The binder covers a mostly helical surface of the Aste57867_9441 protein from Aphanomyces stellatus. Nonpolar side chains make up much of this surface, along with an aspartate, a glutamate, and loops that present a histidine and a tryptophan.

Target sequence: MSHEVGTFLWAAPEVLKGGKLTVAADIYSFGMLLSELDTHQVPFDGLLTDFGDVMVPMAIVMKVMQGTLRVMPSKECPPPIASLLEACTQFEPSKRPTAAQVLASLTQVAATWGGSE

Starting binder sequence: SKEEAKEILRYMKRPLKKSAERLRERFEEILEAVKEIEEEEEEEEDEEEEEEKKKRLTYKEWKEIKDIVFEIIEKMLKILDEALEELEEEEEQ

Folding the sequences together gives this model.
Amino acid sequence: MSHEVGTFLWAAPEVLKGGKLTVAADIYSFGMLLSELDTHQVPFDGLLTDFGDVMVPMAIVMKVMQGTLRVMPSKECPPPIASLLEACTQFEPSKRPTAAQVLASLTQVAATWGGSE
Amino acid sequence: SKEEAKEILRYMKRPLKKSAERLRERFEEILEAVKEIEEEEEEEEDEEEEEEKKKRLTYKEWKEIKDIVFEIIEKMLKILDEALEELEEEEEQ
């Protein structure tokens, strides 16, 4: 159980609902990895309820499955990374980028960061 | 002031290094798992046509993504190191 809880946070909403693993589901999981890099924390770490209690993992999973909770890029996240993170973690699988689009975006970021900023 | 800028840069660099190390481990786990899956699928396809529709990201795709992500991280770390070096050089004057 605790092992399965640890992996749920990277799973796409449709997979959590029992859907098939797909390219789009893998793209979502990549977006969650970008979220980890951005925030330096596991997804939804320390998230609080409206009452100030730490949200339990099952509540997080339910909200992700329902589309009422998603990761947000930090204020410090470079805009092209933030855009990619948001695109990859969209609730609807058909709206997520393809692997080629992800690679093109990352390649452009790598090419433009030769010492600027 | 310069000391405040240096503290901010060090504060940013440390967590980036730590999260990058964790991310490398996650990519390695993914690549290992995908490699095993592809070896099993190749055995099945040896008996049937290989035209089955692509169902998941391949090992090659994950590897390309990983490599570019870490190129980006290395550039970010280099920018932070260079900024710290400039501030330290100004201090020594």

The design is a 93-residue minibinder. Its helix 1 lies against target F30, L33, E36, L37 and H40, and one of its loops passes over target L21, V23, D26 and I27. Its helix 3 covers target F30 and the stretch from V102 to W113.

All effects on binding described here are predicted by a model, and none is an experimental result. Each variant is made from, and compared with, the template, meaning the best design up to that point.

## Variant 1: L57N

Binder L57, in the loop, rests against target D26 and I27 and hydrogen bonds to D26 through its backbone. With asparagine here, computed binding goes down sharply, and the template keeps leucine. The variant has no reliable predicted placement on the target, so its contacts cannot be described. A polar amide is probably a poor replacement for the leucine's close, nonpolar fit against I27.

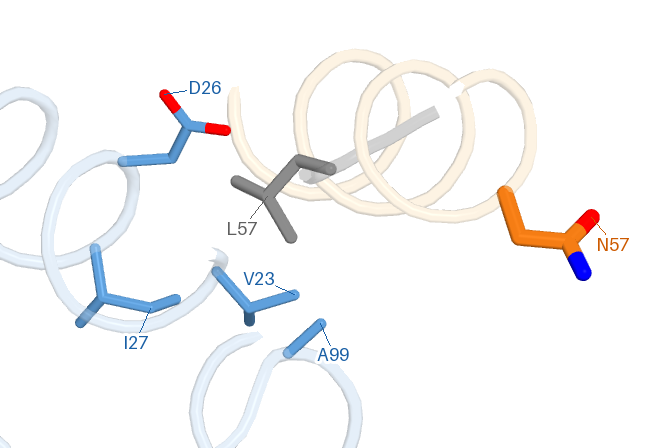
L57N overlaid on the template's pose, with the old side chain in gray, the new one in orange and target V23, D26, I27 and A99 in blue. Dashes in these pictures mark polar contacts in a single prediction; the text follows the consensus of the predictions, so the two can differ.

## Variant 2: F27R

Arginine replaces binder F27, a helix 1 residue that lies against target F30 and L33. The variant scores far below the template and is set aside. No bound arrangement is predicted with confidence, plausibly because a charged group would have to shed its water to occupy the hydrophobic site of the ring.

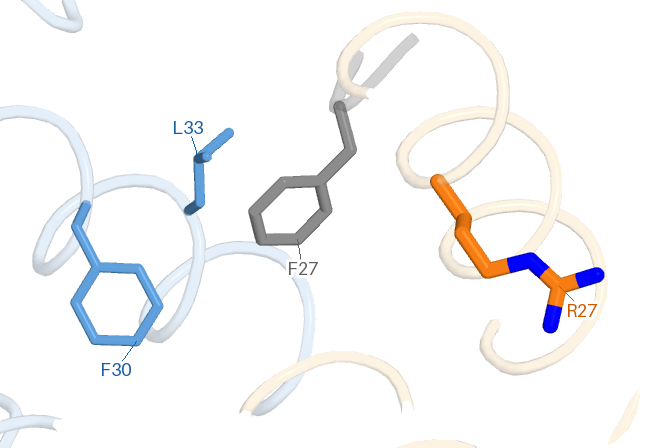
F27R superimposed on the template's pose, beside target F30 and L33.

## Variant 3: S19K

In helix 1, binder S19 touches target H40 and hydrogen bonds to it. Substitution with lysine is predicted to be very harmful, so serine stays. The lysine reaches target E36, L37 and H40 and forms a salt bridge with E36, but the hydrogen bond to H40 is gone, and binder I65 loses contact with target V102. The new charge pair apparently cannot make up for losing a small polar residue that fits beside the histidine.

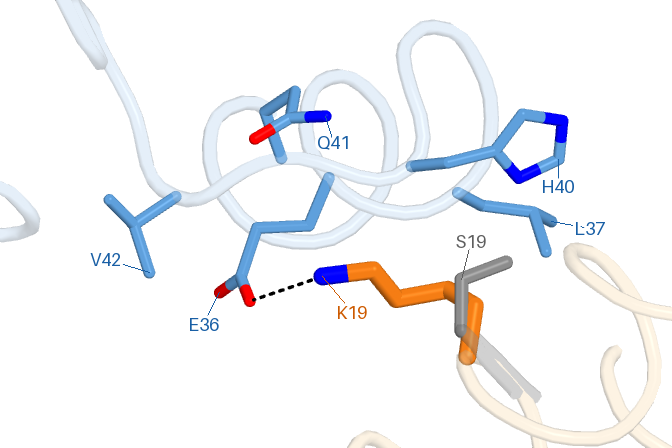
S19K with target E36, L37, H40, Q41 and V42.

## Variant 4: I79L

Binder I79, in helix 3, only grazes target S116 and is changed to leucine. Computed binding is essentially unchanged, and the substitution is not kept. L79 lies against target G114, while binder L16 gains contact with target L37. Exchanging similar side chains at the edge of the interface seems to matter little.

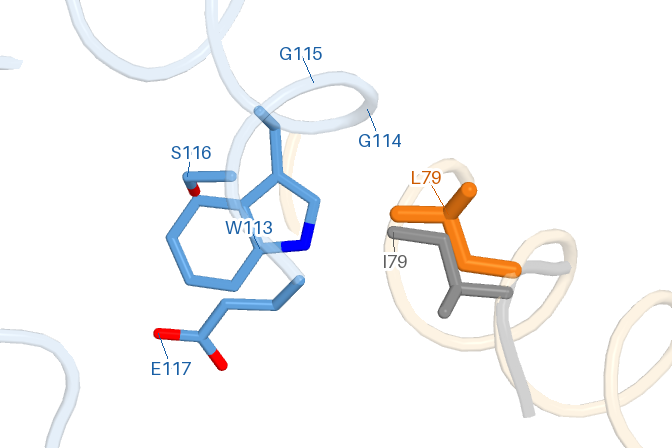
I79L near the target segment from W113 to E117.

## Variant 5: R26T

Threonine takes the place of binder R26, which extends from helix 1 to target W10, L33 and E36 and forms a salt bridge with E36. The predicted effect is negative, and arginine is retained. T26 touches only L33, and binder F27 loses its own contact with that residue. Threonine is probably too short to span this patch, and it has no charge to pair with the glutamate.

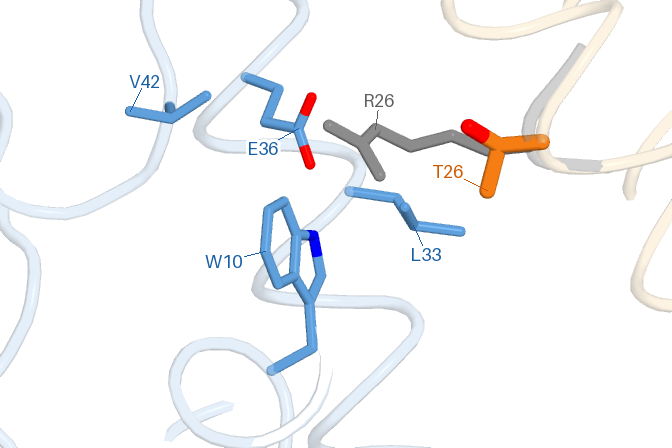
R26T with target W10, L33, E36 and V42.

## Variant 6: L57F

This variant puts phenylalanine at binder L57, the loop residue that sits on target D26 and I27. It scores far below the template and is dropped. As with asparagine, the binder cannot be placed confidently. Because phenylalanine is nonpolar, the result suggests that the site depends on leucine's size and shape as well as its hydrophobicity.

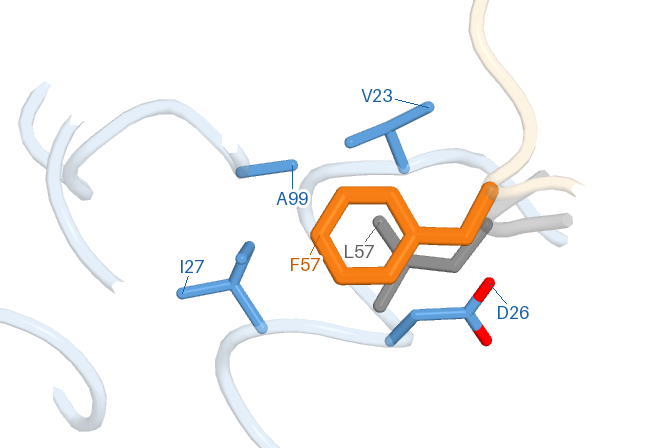
L57F with target V23, D26, I27 and A99.

## Variant 7: I8V

Binder I8, in helix 1, has no consistent contact with the target and is shortened to valine. The substitution is predicted to be harmless but offers no gain, so the template stands. V8 also stays clear of the target, which likely explains the result. A contact gained elsewhere, between binder L57 and target V23, brings no evident benefit.

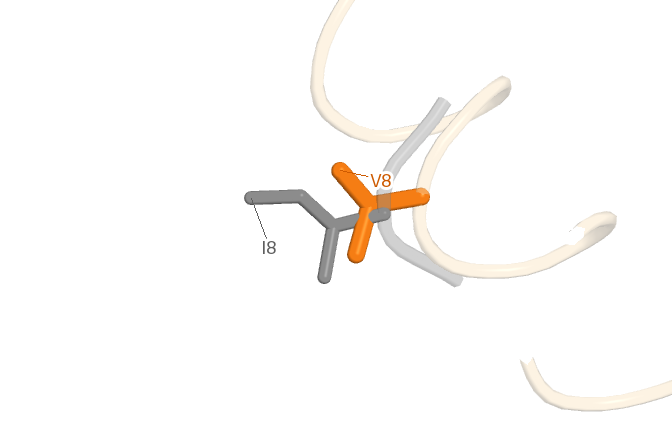
I8V, with no target residue near enough to be drawn.

## Variant 8: E86K

Lysine reverses the charge of binder E86, a helix 3 residue outside the interface. The variant scores about level with the template and is not adopted. K86 likewise finds no steady partner on the target, so the sign of the charge here appears unimportant.

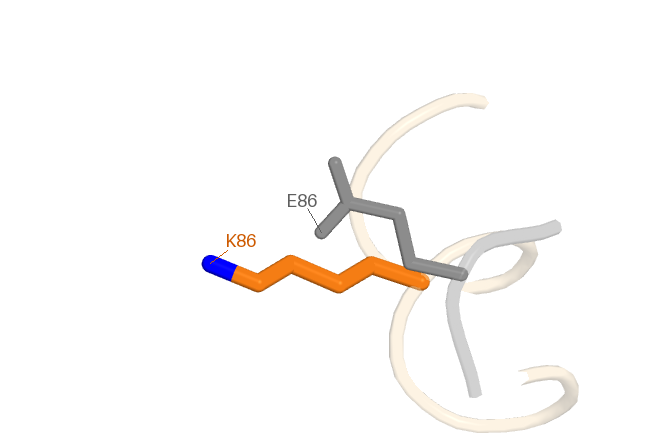
E86K, with no target residue within drawing range.

## Variant 9: K75Y

In helix 3, binder K75 lies along target W113 and hydrogen bonds to the backbone of target A110. With tyrosine in its place, the predicted effect is neutral, and lysine remains. Y75 gives up the hydrogen bond but touches both W113 and G114 of the target. The broader ring may roughly repay the lost polar interaction.

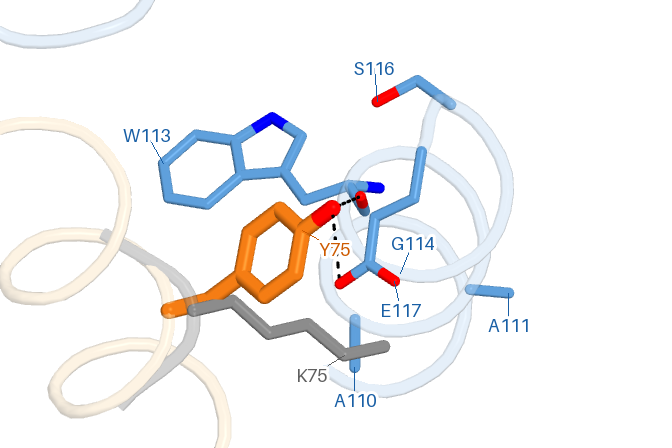
K75Y among target residues including A110, W113 and G114.

## Variant 10: I72A

Binder I72, which fits against target L106, V109 and A110 from helix 3, is cut back to alanine. Computed binding goes down steeply, and the variant is discarded. The prediction yields no dependable complex. A lone methyl group would probably leave a gap where isoleucine covers the nonpolar face of the target helix.

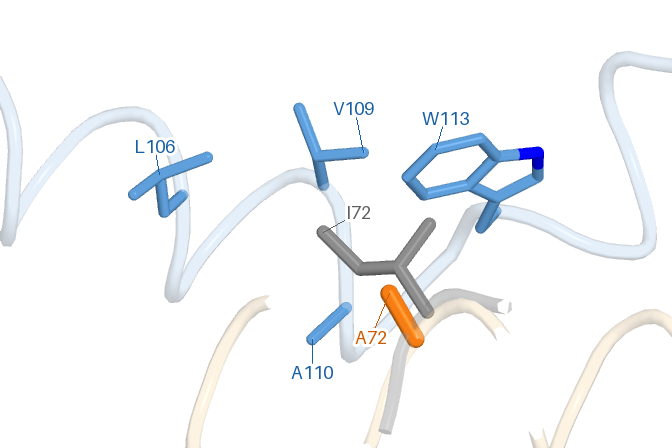
I72A with target L106, V109, A110 and W113.

## Variant 11: R56I

Binder R56, in the loop, contacts target L21 and forms a salt bridge with target D26. Isoleucine at this position is predicted to be harmful and is not carried forward. I56 still touches L21 but no longer engages D26, which points to the lost charge pair as the likely cost.

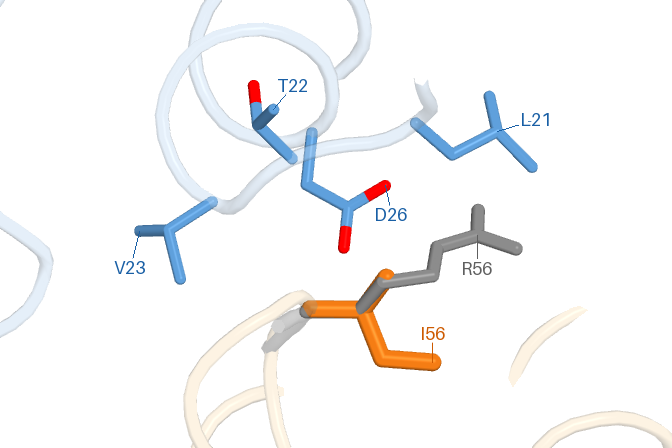
R56I beside target L21, T22, V23 and D26.

## Variant 12: E90A

Alanine replaces binder E90, which sits near the end of helix 3 without a lasting target contact. Computed binding holds steady, and the template is left as it is. A90 is also out of contact, so the shorter side chain presumably takes nothing from the interface.

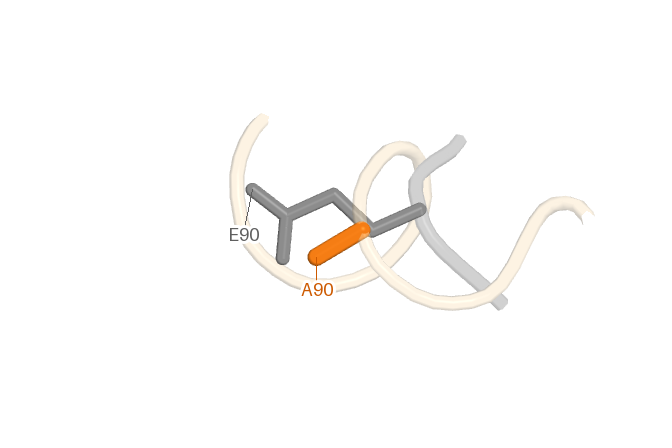
E90A, too far from the target for any of its residues to appear.

## Variant 13: L57E

Glutamate is introduced at binder L57, whose partners in the template are target D26 and I27. The predicted effect is strongly negative, and leucine again stays in the loop. No trustworthy binding geometry emerges. Repulsion from D26 may contribute, but asparagine and phenylalanine also fare badly, so the common cause is more likely the loss of a well-fitted aliphatic side chain.

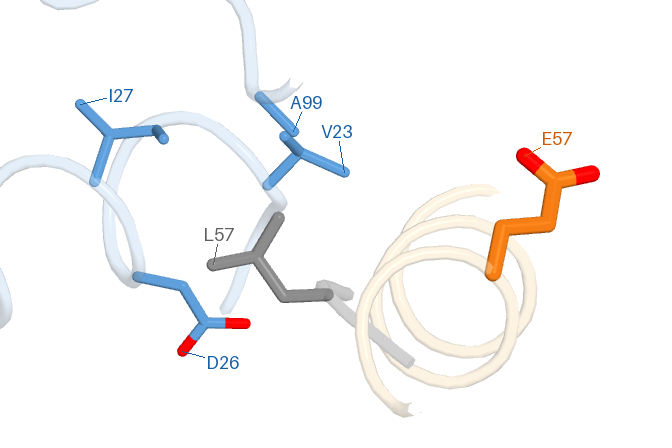
L57E overlaid on the template's pose, with target V23, D26, I27 and A99.

## Variant 14: M76Q

Binder M76, a helix 3 residue resting on target W113, becomes glutamine. The variant scores above the template and takes its place. Q76 keeps the contact with W113 and adds a hydrogen bond to it, although binder I72 no longer touches target L106. Glutamine is close to methionine in length, so it probably preserves the fit while giving the tryptophan a polar partner.

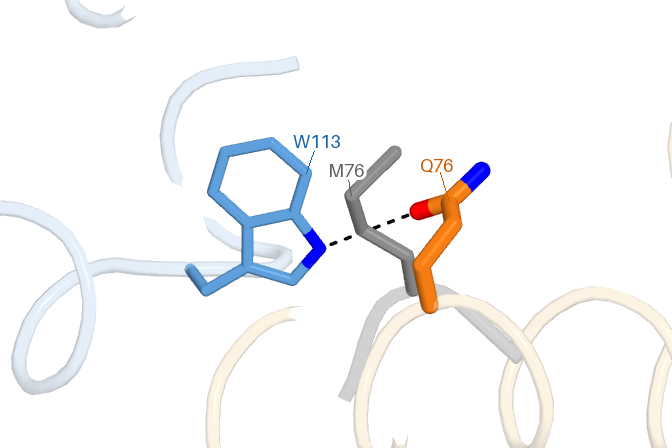
M76Q next to target W113.

## Variant 15: L16W

On the template carrying M76Q, tryptophan replaces binder L16, which touches target H40 from helix 1. Computed binding goes up, and this variant becomes the template. W16 contacts target L37, H40 and W113 and hydrogen bonds to H40. Elsewhere, binder R22 gains a salt bridge with target E36, and binder V69 loses contact with target L106. The large indole likely helps by bridging the target's histidine and tryptophan loops.

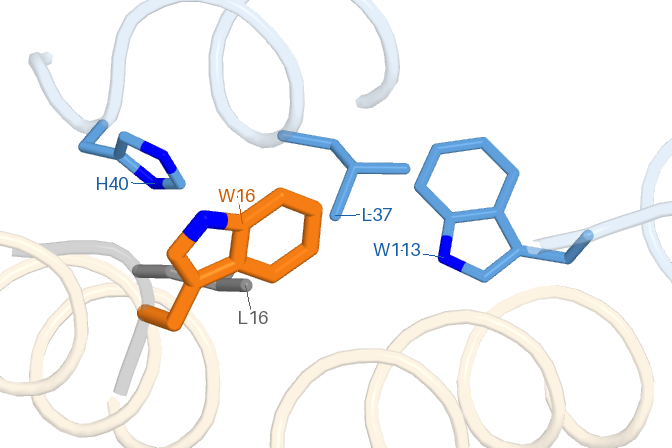
L16W with target L37, H40 and W113.

## Variant 16: E82R

Binder E82, in helix 3, makes no regular contact with the target and is changed to arginine. The predicted effect is negligible, so the template keeps glutamate. Despite its length, R82 does not settle on any target residue, which is consistent with a position outside the interface.

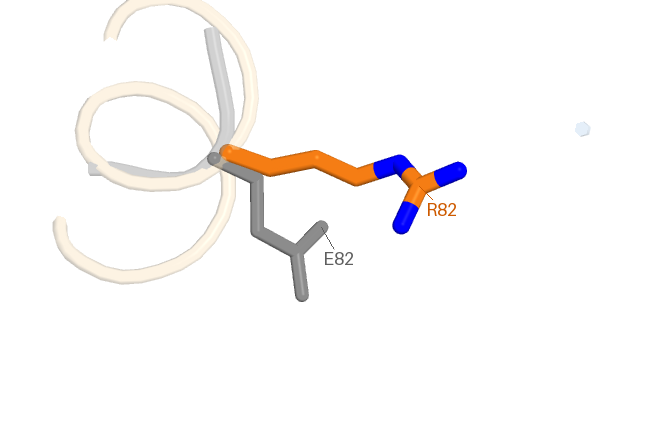
E82R, with no target residue close enough to show.

## Variant 17: I68L

In the current template, binder I68 of helix 3 lies against target L106 and T107. Its replacement by leucine scores on a par with the template and is not taken up. L68 touches the same residues, suggesting that this site accepts either branching pattern in a nonpolar side chain of this size.

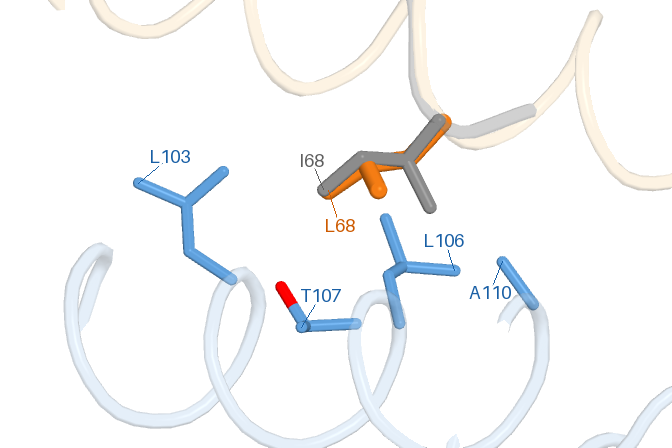
I68L with target L103, L106, T107 and A110.

## Variant 18: L23V

Valine replaces binder L23, which meets target L33 and L37 from helix 1. Computed binding goes down by a wide margin, and leucine is kept. V23 touches target E36 and L37 but not L33. Binder P15, S19 and R22 gain interactions with target H40, L37 and E36, respectively. However, binder W16 loses its hydrogen bond to target H40 and its contact with target W113, and binder I65 parts from target L106. The shorter side chain may let helix 1 settle differently, disturbing the fit well beyond the substituted position.

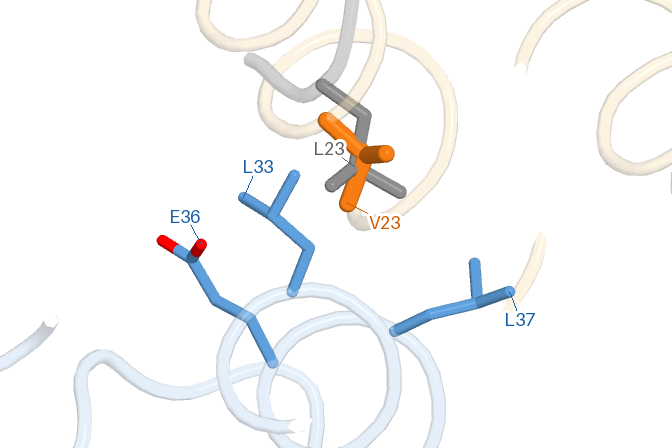
L23V with target L33, E36 and L37.

## The final design

The best design is variant 15, which carries M76Q and L16W. It scores far above the starting design, and its interface is predicted with confidence.

Final binder sequence: SKEEAKEILRYMKRPWKKSAERLRERFEEILEAVKEIEEEEEEEEDEEEEEEKKKRLTYKEWKEIKDIVFEIIEKQLKILDEALEELEEEEEQ

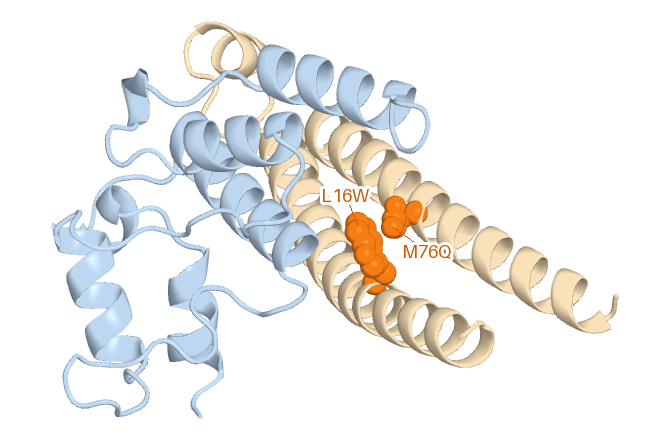
The whole final complex, with the target in pale blue, the binder in pale orange and the side chains introduced by L16W and M76Q as orange spheres.

## What the target wants from a binder

The predictions favor closely fitted nonpolar side chains over the target's helices: binder L23 on target L33 and L37, binder F27 near target L33, binder L57 on target I27, and binder I72 on target V109 and A110. Binder W62, I65 and V69 also cover target F30, although no variant tests them.

Around this core, the predictions favor arginine at binder position 56 to pair with target D26, a long arginine at position 26 reaching target W10 and L33, and a small serine at position 19 to hydrogen bond with target H40. The computed gains come at target H40 and W113, from side chains that combine packing with a hydrogen bond: tryptophan at binder position 16 and glutamine at position 76. The substitutions tried at binder positions 68, 75 and 79, and away from the interface at 8, 82, 86 and 90, make little predicted difference.

In the binder, the predictions argue against shrinking L23 or I72, putting a charge at F27, lengthening S19 to lysine, trading R26 or R56 for a shorter uncharged residue, and replacing L57 with a polar, acidic or aromatic side chain.